# Fitting an antibody to the loops of a cupin

An arginine stands out among the histidines and acidic residues on one loop-rich face of our target, a cupin type-2 domain-containing protein from Acetobacteraceae. The binder is an antibody Fv directed at that face. Everything said here about structure and binding comes from computational predictions, with nothing measured.

Target sequence: MSASRTLPPSARPFTRSAEAETTVITAVEGRPLPGPVRLRTLAVTPSMVFVETTFAPGVGSPPHSHADHDSIVYVVRGRMRVTIGGETWEAGPGDAFQHLPGVVHHMEALEETVTVEVKSPPVRTW

Starting design: VH: QVQLQESGPGLVKPSETLSLTCTVSGGSISGIPLTWIRQPPGKGLEWIGYIINSRYTNYNPSLKSRVTISVDTSKSQFSLKLSSVTAADTAVYYCATNGDEGDPFPGVYRVWGHGTTVTVSS VL: DIQMTQSPSSVSASVGDRVTITCRASQGILDVLAWYQQKPGKAPKLLIYAADILESGVPSRFSGSGSGTDFTLTISSLQPEDFATYYCQQFFSTSITFGQGTKVEIK

The two are predicted to dock like this:
Amino acid sequence: MSASRTLPPSARPFTRSAEAETTVITAVEGRPLPGPVRLRTLAVTPSMVFVETTFAPGVGSPPHSHADHDSIVYVVRGRMRVTIGGETWEAGPGDAFQHLPGVVHHMEALEETVTVEVKSPPVRTW
Amino acid sequence: QVQLQESGPGLVKPSETLSLTCTVSGGSISGIPLTWIRQPPGKGLEWIGYIINSRYTNYNPSLKSRVTISVDTSKSQFSLKLSSVTAADTAVYYCATNGDEGDPFPGVYRVWGHGTTVTVSS
Amino acid sequence: DIQMTQSPSSVSASVGDRVTITCRASQGILDVLAWYQQKPGKAPKLLIYAADILESGVPSRFSGSGSGTDFTLTISSLQPEDFATYYCQQFFSTSITFGQGTKVEIK
Repeated sequence: MSASRTLPPSARPFTRSAEAETTVITAVEGRPLPGPVRLRTLAVTPSMVFVETTFAPGVGSPPHSHADHDSIVYVVRGRMRVTIGGETWEAGPGDAFQHLPGVVHHMEALEETVTVEVKSPPVRTW
Repeated sequence: QVQLQESGPGLVKPSETLSLTCTVSGGSISGIPLTWIRQPPGKGLEWIGYIINSRYTNYNPSLKSRVTISVDTSKSQFSLKLSSVTAADTAVYYCATNGDEGDPFPGVYRVWGHGTTVTVSS
Repeated sequence: DIQMTQSPSSVSASVGDRVTITCRASQGILDVLAWYQQKPGKAPKLLIYAADILESGVPSRFSGSGSGTDFTLTISSLQPEDFATYYCQQFFSTSITFGQGTKVEIK
């Protein structure tokens, strides 16, 4: 795999939440977002990256897919409409879903929503 | 720049297995959808399926029971096997891909092989 | 499967004409649609993806529009090299499907 978007591993094995860097992102996989999204990179290993994302109501991701990684998303709080491979659900706290390579997915927050997501390998998609 | 070339026999007998190979050059075979698409004479395009990273497959539901797509990374090749063929499987067969690792739309096809004609006949 | 239905099946047109081709999906696919051009004996060529994004190197006389179930490809001023068959493709679901094609012929 090319290292052109691979994130470098975290220097330490522990991350305090207050010290995690917040990035405001405006695109995912090259597609513009309908509004700004707050992303925090919580941890990176040679095998995976773990991020937290905060969405305002009506914000999410446009339809997109990726071939170079898969990911699992977990809803910490809020409510989100998710479409994966042409099928749609509403996800609330405790729900999880996956984004496999080649599968188009789309998300829209129905209220302020916080998710965590693991991606493997650890690629920067923003 | 990634380039694709199909190869395999042009004539297959009914009930046998159609077997084609696509050779990938000018780039990595990893991290891109390795796709087969066919076109019967005078008709439209039909997606057969893809494989990503030797592991993640999706196949056309109408063909799924007869289709296997596999990868030989050491030869930079991927293959199509379609079993139990009939005259309805006569077509030009294309391999295709989005052409670039990290493309936000791996489900569109920017790079195609030249196509190879397969005739199913006694 | 999501069925993609193109209209018309063929159109006869002259150089300089505006040509409009439609594609209807059997269910909503958001903007997850591509358009291809195919000339006889050749592989298809990507023109437009995400319903309205022009592929690099494709002339600006080509444009796409639509979302949901109804999509349109427009050639604003037909050129001699544009006589071909055009296909739409959805890639919204895990089962990718193409329209049946629209042939653009010289009048």

HC and LC mark the antibody's heavy and light chains, and numbering runs sequentially along each chain. Each variant is built on and compared with the template, meaning the best design so far.

At the start, LC D31 forms a salt bridge with that arginine, target R31. The third HC loop lies along target S65 to A67, the second reaches target D70, P101 and G102, and the third LC loop meets target T83, G86 and V103.

## 1. What does HC Y56→L / LC L30→M / LC F92→Q do?

Predicted affinity decreases, so the starting design remains the template. Leucine at HC 56 still rests against target P101 but cannot replace the tyrosine's hydrogen bond to target D70. Glutamine at LC 92 keeps the backbone hydrogen bond with target G86 and loses the packing against T83. Methionine at LC 30 covers target P63 and H106, as leucine did. Either lost contact could account for the decline.

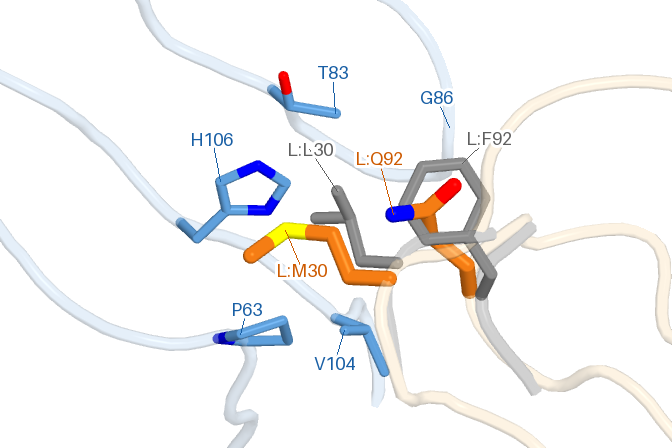
LC F92→Q and LC L30→M, with old side chains in gray, new ones in orange, and target P63, T83, G86, V104 and H106 in blue. In every panel, a dashed line is a polar contact in that particular model; the text counts only contacts that most of the models share.

## 2. How does HC G31→S / HC P33→A / HC E101→H fare?

This variant outperforms the template in silico, and all three edits carry forward. In the first HC loop, S31 settles against target D68, which glycine only grazed, while A33 gives up a faint contact with target A67. Histidine at HC 101 leans on target S2 and removes a negative charge from near target D68. Closer packing and less repulsion are both plausible, but the edits cannot be credited separately.

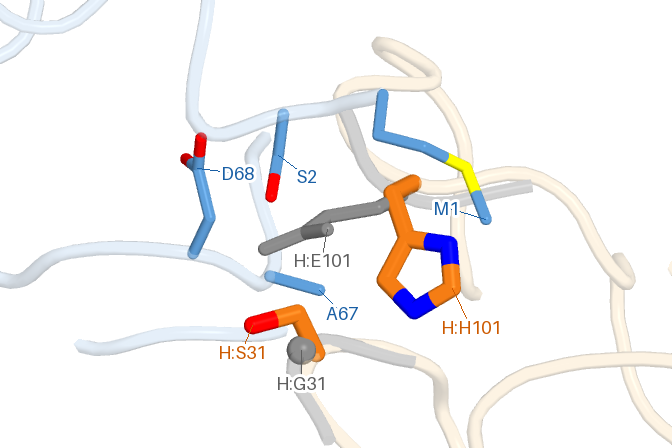
HC E101→H and HC G31→S beside target M1, S2, A67 and D68.

## 3. What comes of HC S31→G / HC G102→D / LC D31→F?

The combination is predicted to diminish binding and is dropped. Phenylalanine at LC 31 lies against target R31 and P63 but forfeits the salt bridge. Aspartate at HC 102 finds its own salt bridge with target R5, at the price of sitting near the like-charged target D68. Glycine at HC 31 loosens the contact with that same residue, and LC F92 slips off target T83. The new charge pair apparently cannot offset these costs.

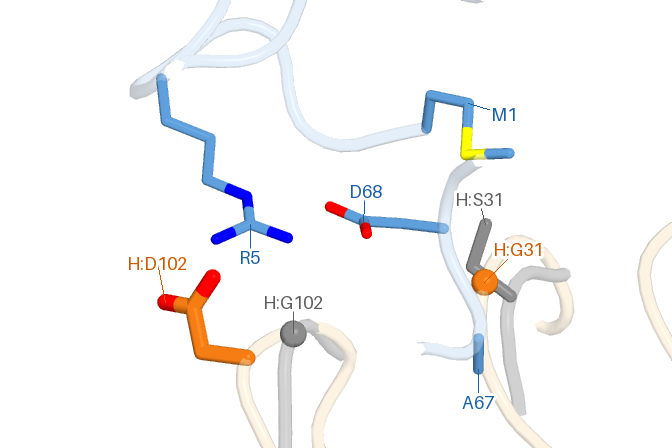
HC G102→D and HC S31→G near target M1, R5, A67 and D68.

## 4. What is the effect of LC F92→M?

The edit is predicted to be harmless, with no clear gain, so the template keeps phenylalanine. Methionine reproduces the packing against target T83 and G86 and the backbone hydrogen bond with G86. A long, flexible hydrophobic side chain seems able to stand in for the ring.

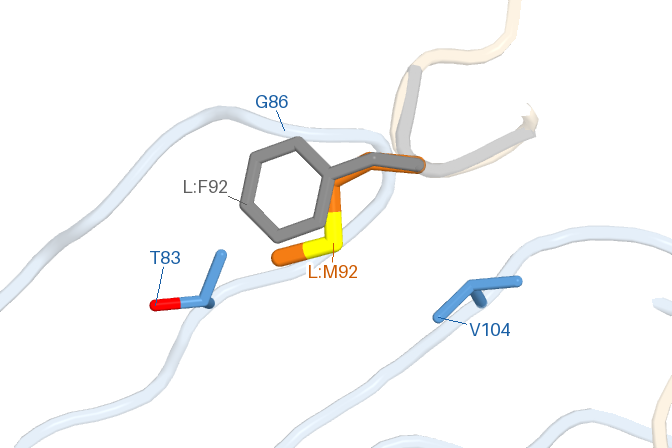
LC F92→M with target T83, G86 and V104.

## 5. What happens with LC D31→S?

This edit is expected to hurt, and aspartate stays. Serine, small and neutral, loses the salt bridge to target R31 and finds no lasting contact in its place. HC P104 also stops packing against target E29. Because the edit comes alone, it is good evidence that the predictions favor an acid opposite the arginine.

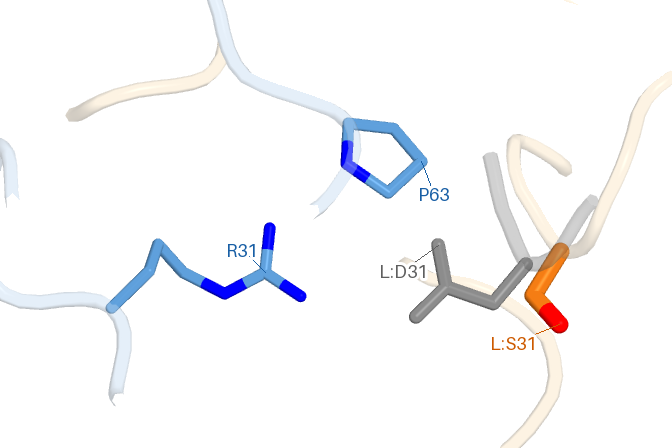
LC D31→S next to target R31 and P63.

## 6. Where does HC G102→T / LC V32→E / LC A50→D lead?

Predicted affinity decreases sharply, leaving the template unchanged. The variant cannot be placed reliably on the target, so only the old contacts offer clues. LC V32 sat against target P63 and V104, a nonpolar patch where burying a glutamate would probably be costly. HC G102 and LC A50 only skimmed target E29 and R31, respectively. The valine edit is the natural suspect, though it is not tested alone.

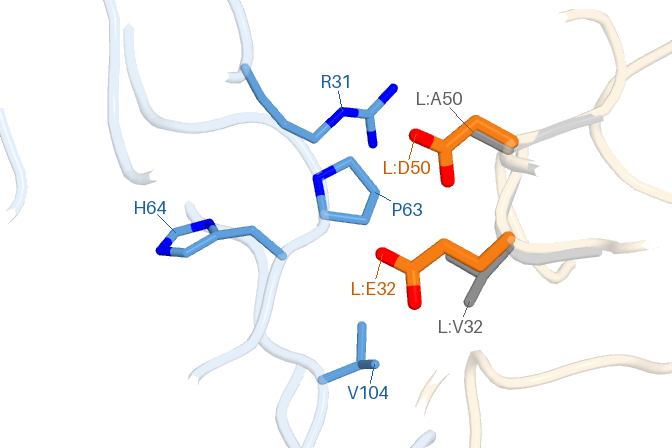
LC V32→E and LC A50→D, laid onto the earlier design's pose, with target R31, P63, H64 and V104.

## 7. What does HC P106→V / LC T94→Y change?

The pair is predicted to boost binding and joins the template. Valine at HC 106 preserves the packing along target S65, H66, A67 and G102 and adds a hydrogen bond from its backbone to S65. That fits the chemistry, since replacing proline frees a backbone NH. Tyrosine at LC 94 keeps the contact with target V103 and gains packing and a backbone hydrogen bond at target G85. Either edit, or both, may drive the gain.

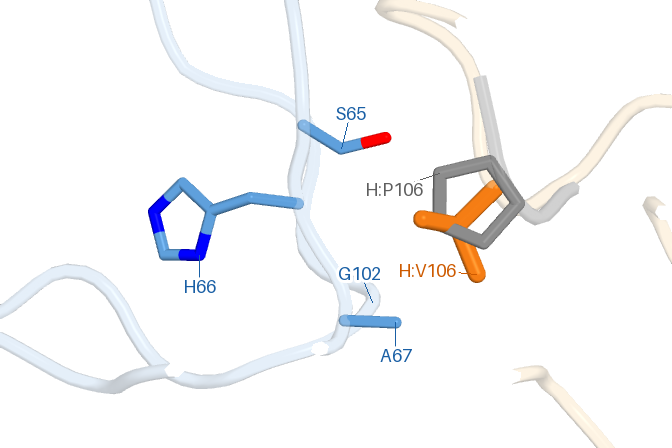
HC P106→V alongside target S65, H66, A67 and G102.

## 8. How does HC S31→G / HC H101→E compare?

It underperforms in silico, so serine and histidine remain. Glycine at HC 31 abandons the packing against target D68, and a hydrogen bond from the HC P104 backbone to target S65 disappears. HC H101 has no stable target contact in this template, and glutamate merely brushes target M1 and S2, so the contacts say little about that edit's share.

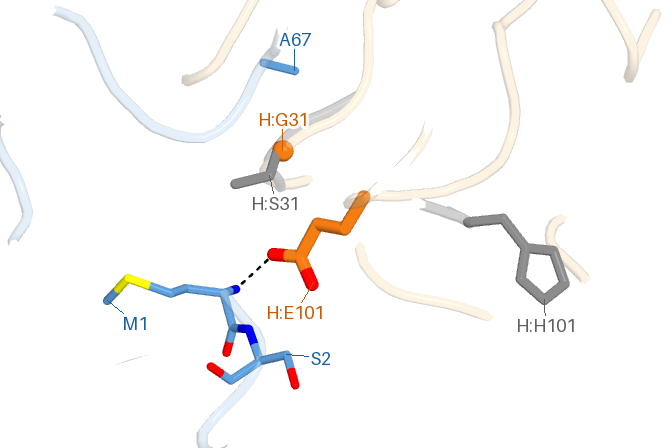
HC H101→E and HC S31→G, with the old binder laid onto the new pose, near target M1, S2 and A67.

## 9. What follows from LC F92→Y?

Predicted affinity increases, and this variant becomes the template. Tyrosine retains the ring's contacts with target T83 and G86, then extends to target H106, packing against it and forming a hydrogen bond. Nearby, LC Y94 gains contact with target I84. The only chemical difference is a hydroxyl, which likely helps by giving the target histidine a polar partner.

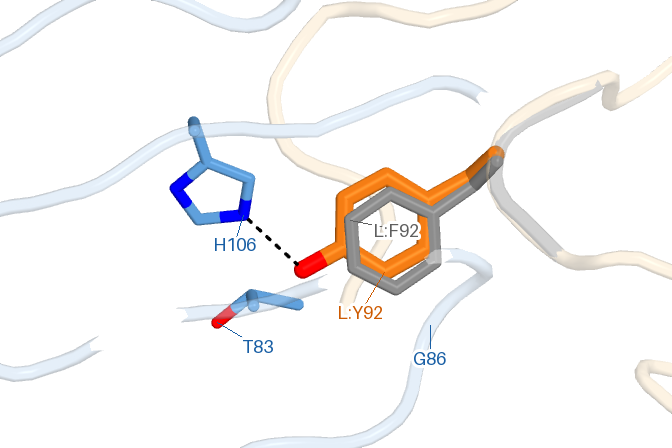
LC F92→Y with target T83, G86 and H106.

## 10. What about HC S31→G / LC Y92→F / LC Y94→T?

Restoring these starting residues is predicted to be harmful, and the template stands. HC 31 loses target D68, LC 92 loses target H106, and LC 94 no longer packs against target I84 and G85. Elsewhere, HC F105 picks up target H64 while HC P104 drops a hydrogen bond to target S65. Threonine at LC 94 keeps the backbone bond with target G85, so that bond does not require tyrosine.

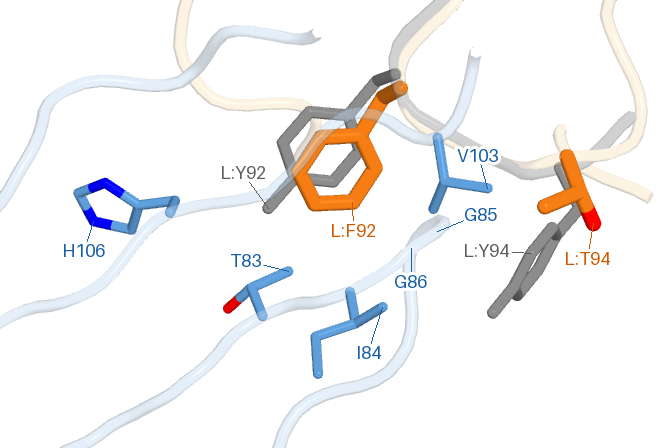
LC Y92→F and LC Y94→T among target T83, I84, G85, G86, V103 and H106.

## 11. How does HC I52→L / HC Y56→F / LC Y92→F turn out?

The variant underperforms in silico by a wide margin and is set aside. Leucine at HC 52 touches target A67 and P101, as isoleucine did. Both phenylalanines keep much of their ring packing, but HC 56 loses its hydrogen bond to target D70 and LC 92 lets go of target H106. Packing also fades between HC Y50 and target G102, and between LC Y94 and target I84. The missing hydroxyls are a likely cause, although leucine's different branching may contribute.

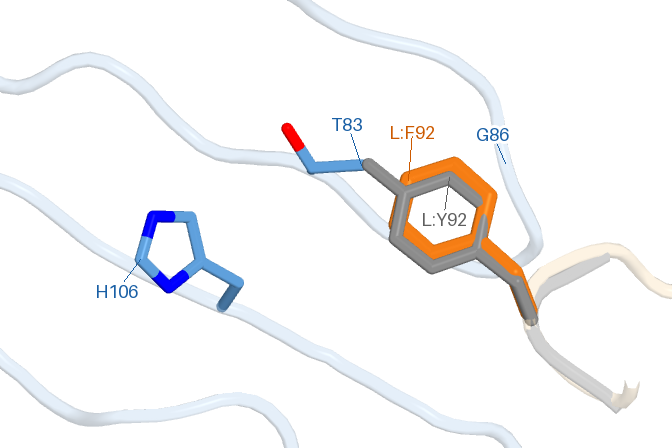
LC Y92→F beside target T83, G86 and H106.

## 12. What results from HC P104→H / LC Y92→V?

Together these edits are expected to hurt, and neither is kept. Histidine at HC 104 forms new hydrogen bonds to the backbone of target E29 and G30, while retaining only part of proline's bonding to target S65. Valine at LC 92 holds target G86 but falls short of T83 and H106. Its neighbor LC Y94 loses target I84 and the backbone bond with G85. The LC losses may outweigh whatever the histidine adds.

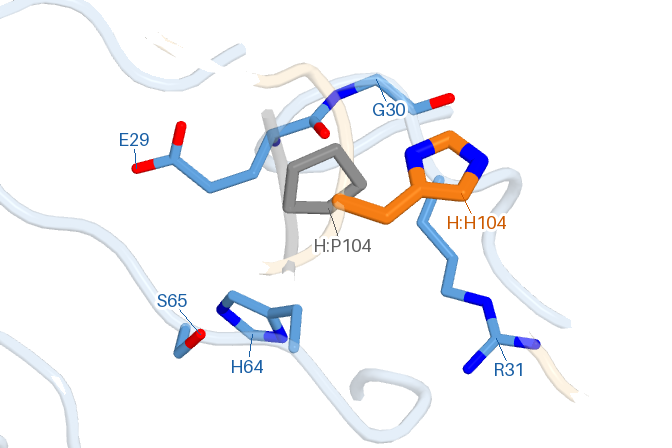
HC P104→H with target E29, G30, R31, H64 and S65.

## 13. What does HC H101→Y / HC P104→R / LC Y92→N bring?

This set is predicted to diminish binding greatly, so the template is retained. Asparagine at LC 92 keeps only the backbone bond with target G86. Arginine at HC 104 still lies against target E29 and R31 but loses a hydrogen bond to S65, and its positive charge may be unwelcome beside the target arginine. Neither residue at HC 101 engages the target consistently. The clearest loss is at LC 92, though its share is uncertain.

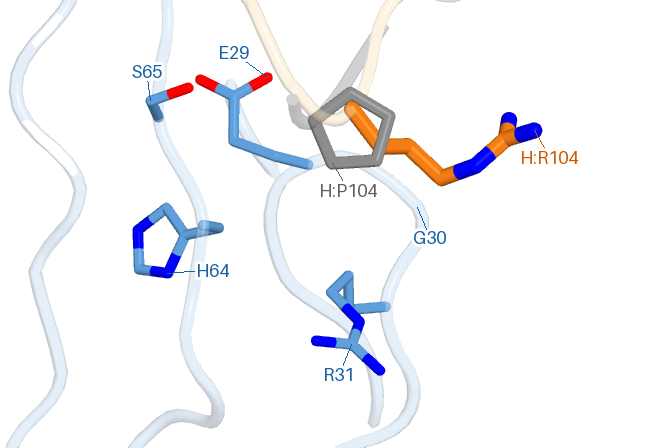
HC P104→R near target E29, G30, R31, H64 and S65.

## 14. How does HC Y50→F / LC D31→Y perform?

Predicted affinity decreases, and both edits are discarded. Phenylalanine at HC 50 stays against target G102 but lacks the hydroxyl that bonded to its backbone. Tyrosine at LC 31 replaces the salt bridge with a hydrogen bond to target R31 and packing against R31 and P63, while HC F105 loses touch with target P63. The added packing seems a poor exchange for what is lost.

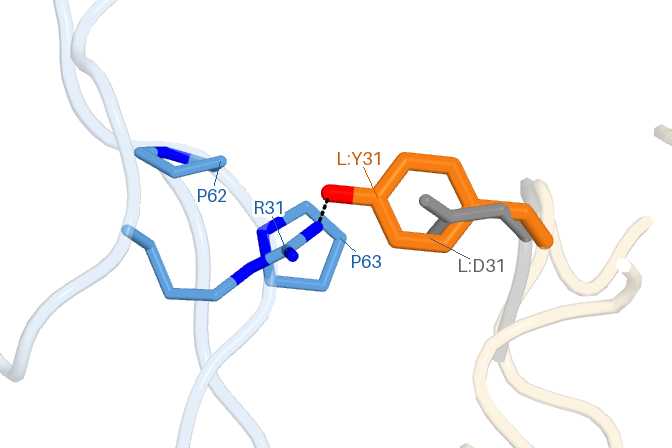
LC D31→Y next to target R31, P62 and P63.

## What this target wants from a binder

The best design is variant 9, which far outperforms the start in silico and has a confidently predicted interface. It carries HC G31→S / HC P33→A / HC E101→H / HC P106→V / LC F92→Y / LC T94→Y.

Final design: VH: QVQLQESGPGLVKPSETLSLTCTVSGGSISSIALTWIRQPPGKGLEWIGYIINSRYTNYNPSLKSRVTISVDTSKSQFSLKLSSVTAADTAVYYCATNGDHGDPFVGVYRVWGHGTTVTVSS VL: DIQMTQSPSSVSASVGDRVTITCRASQGILDVLAWYQQKPGKAPKLLIYAADILESGVPSRFSGSGSGTDFTLTISSLQPEDFATYYCQQFYSYSITFGQGTKVEIK

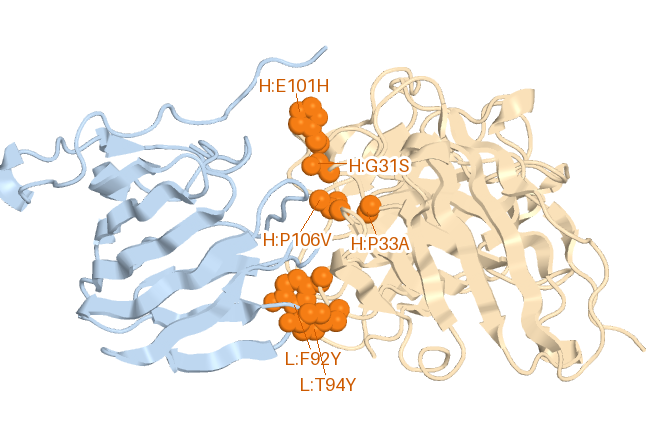
The whole final complex, with the target in pale blue, the binder in pale orange, and side chains that differ from the start as orange spheres.

The predictions most clearly favor aspartate at LC 31, opposite target R31, and tyrosine at LC 92, spanning target T83, G86 and H106. Single edits support both.

Evidence from combined edits also favors tyrosines at HC 50 and HC 56, bonding to target G102 and D70, and serine at HC 31 against target D68. It points to proline at HC 104 and valine at HC 106 along target S65, tyrosine at LC 94 over target I84, G85 and V103, and a small hydrophobic residue at LC 32 against target P63 and V104.

The modelled results argue against stripping hydroxyls from the hydrogen-bonding tyrosines, replacing the acid at LC 31 with a neutral residue, or using a side chain at LC 92 that misses target T83. More tentatively, they disfavor putting charge on the nonpolar patch or beside a like charge on the target.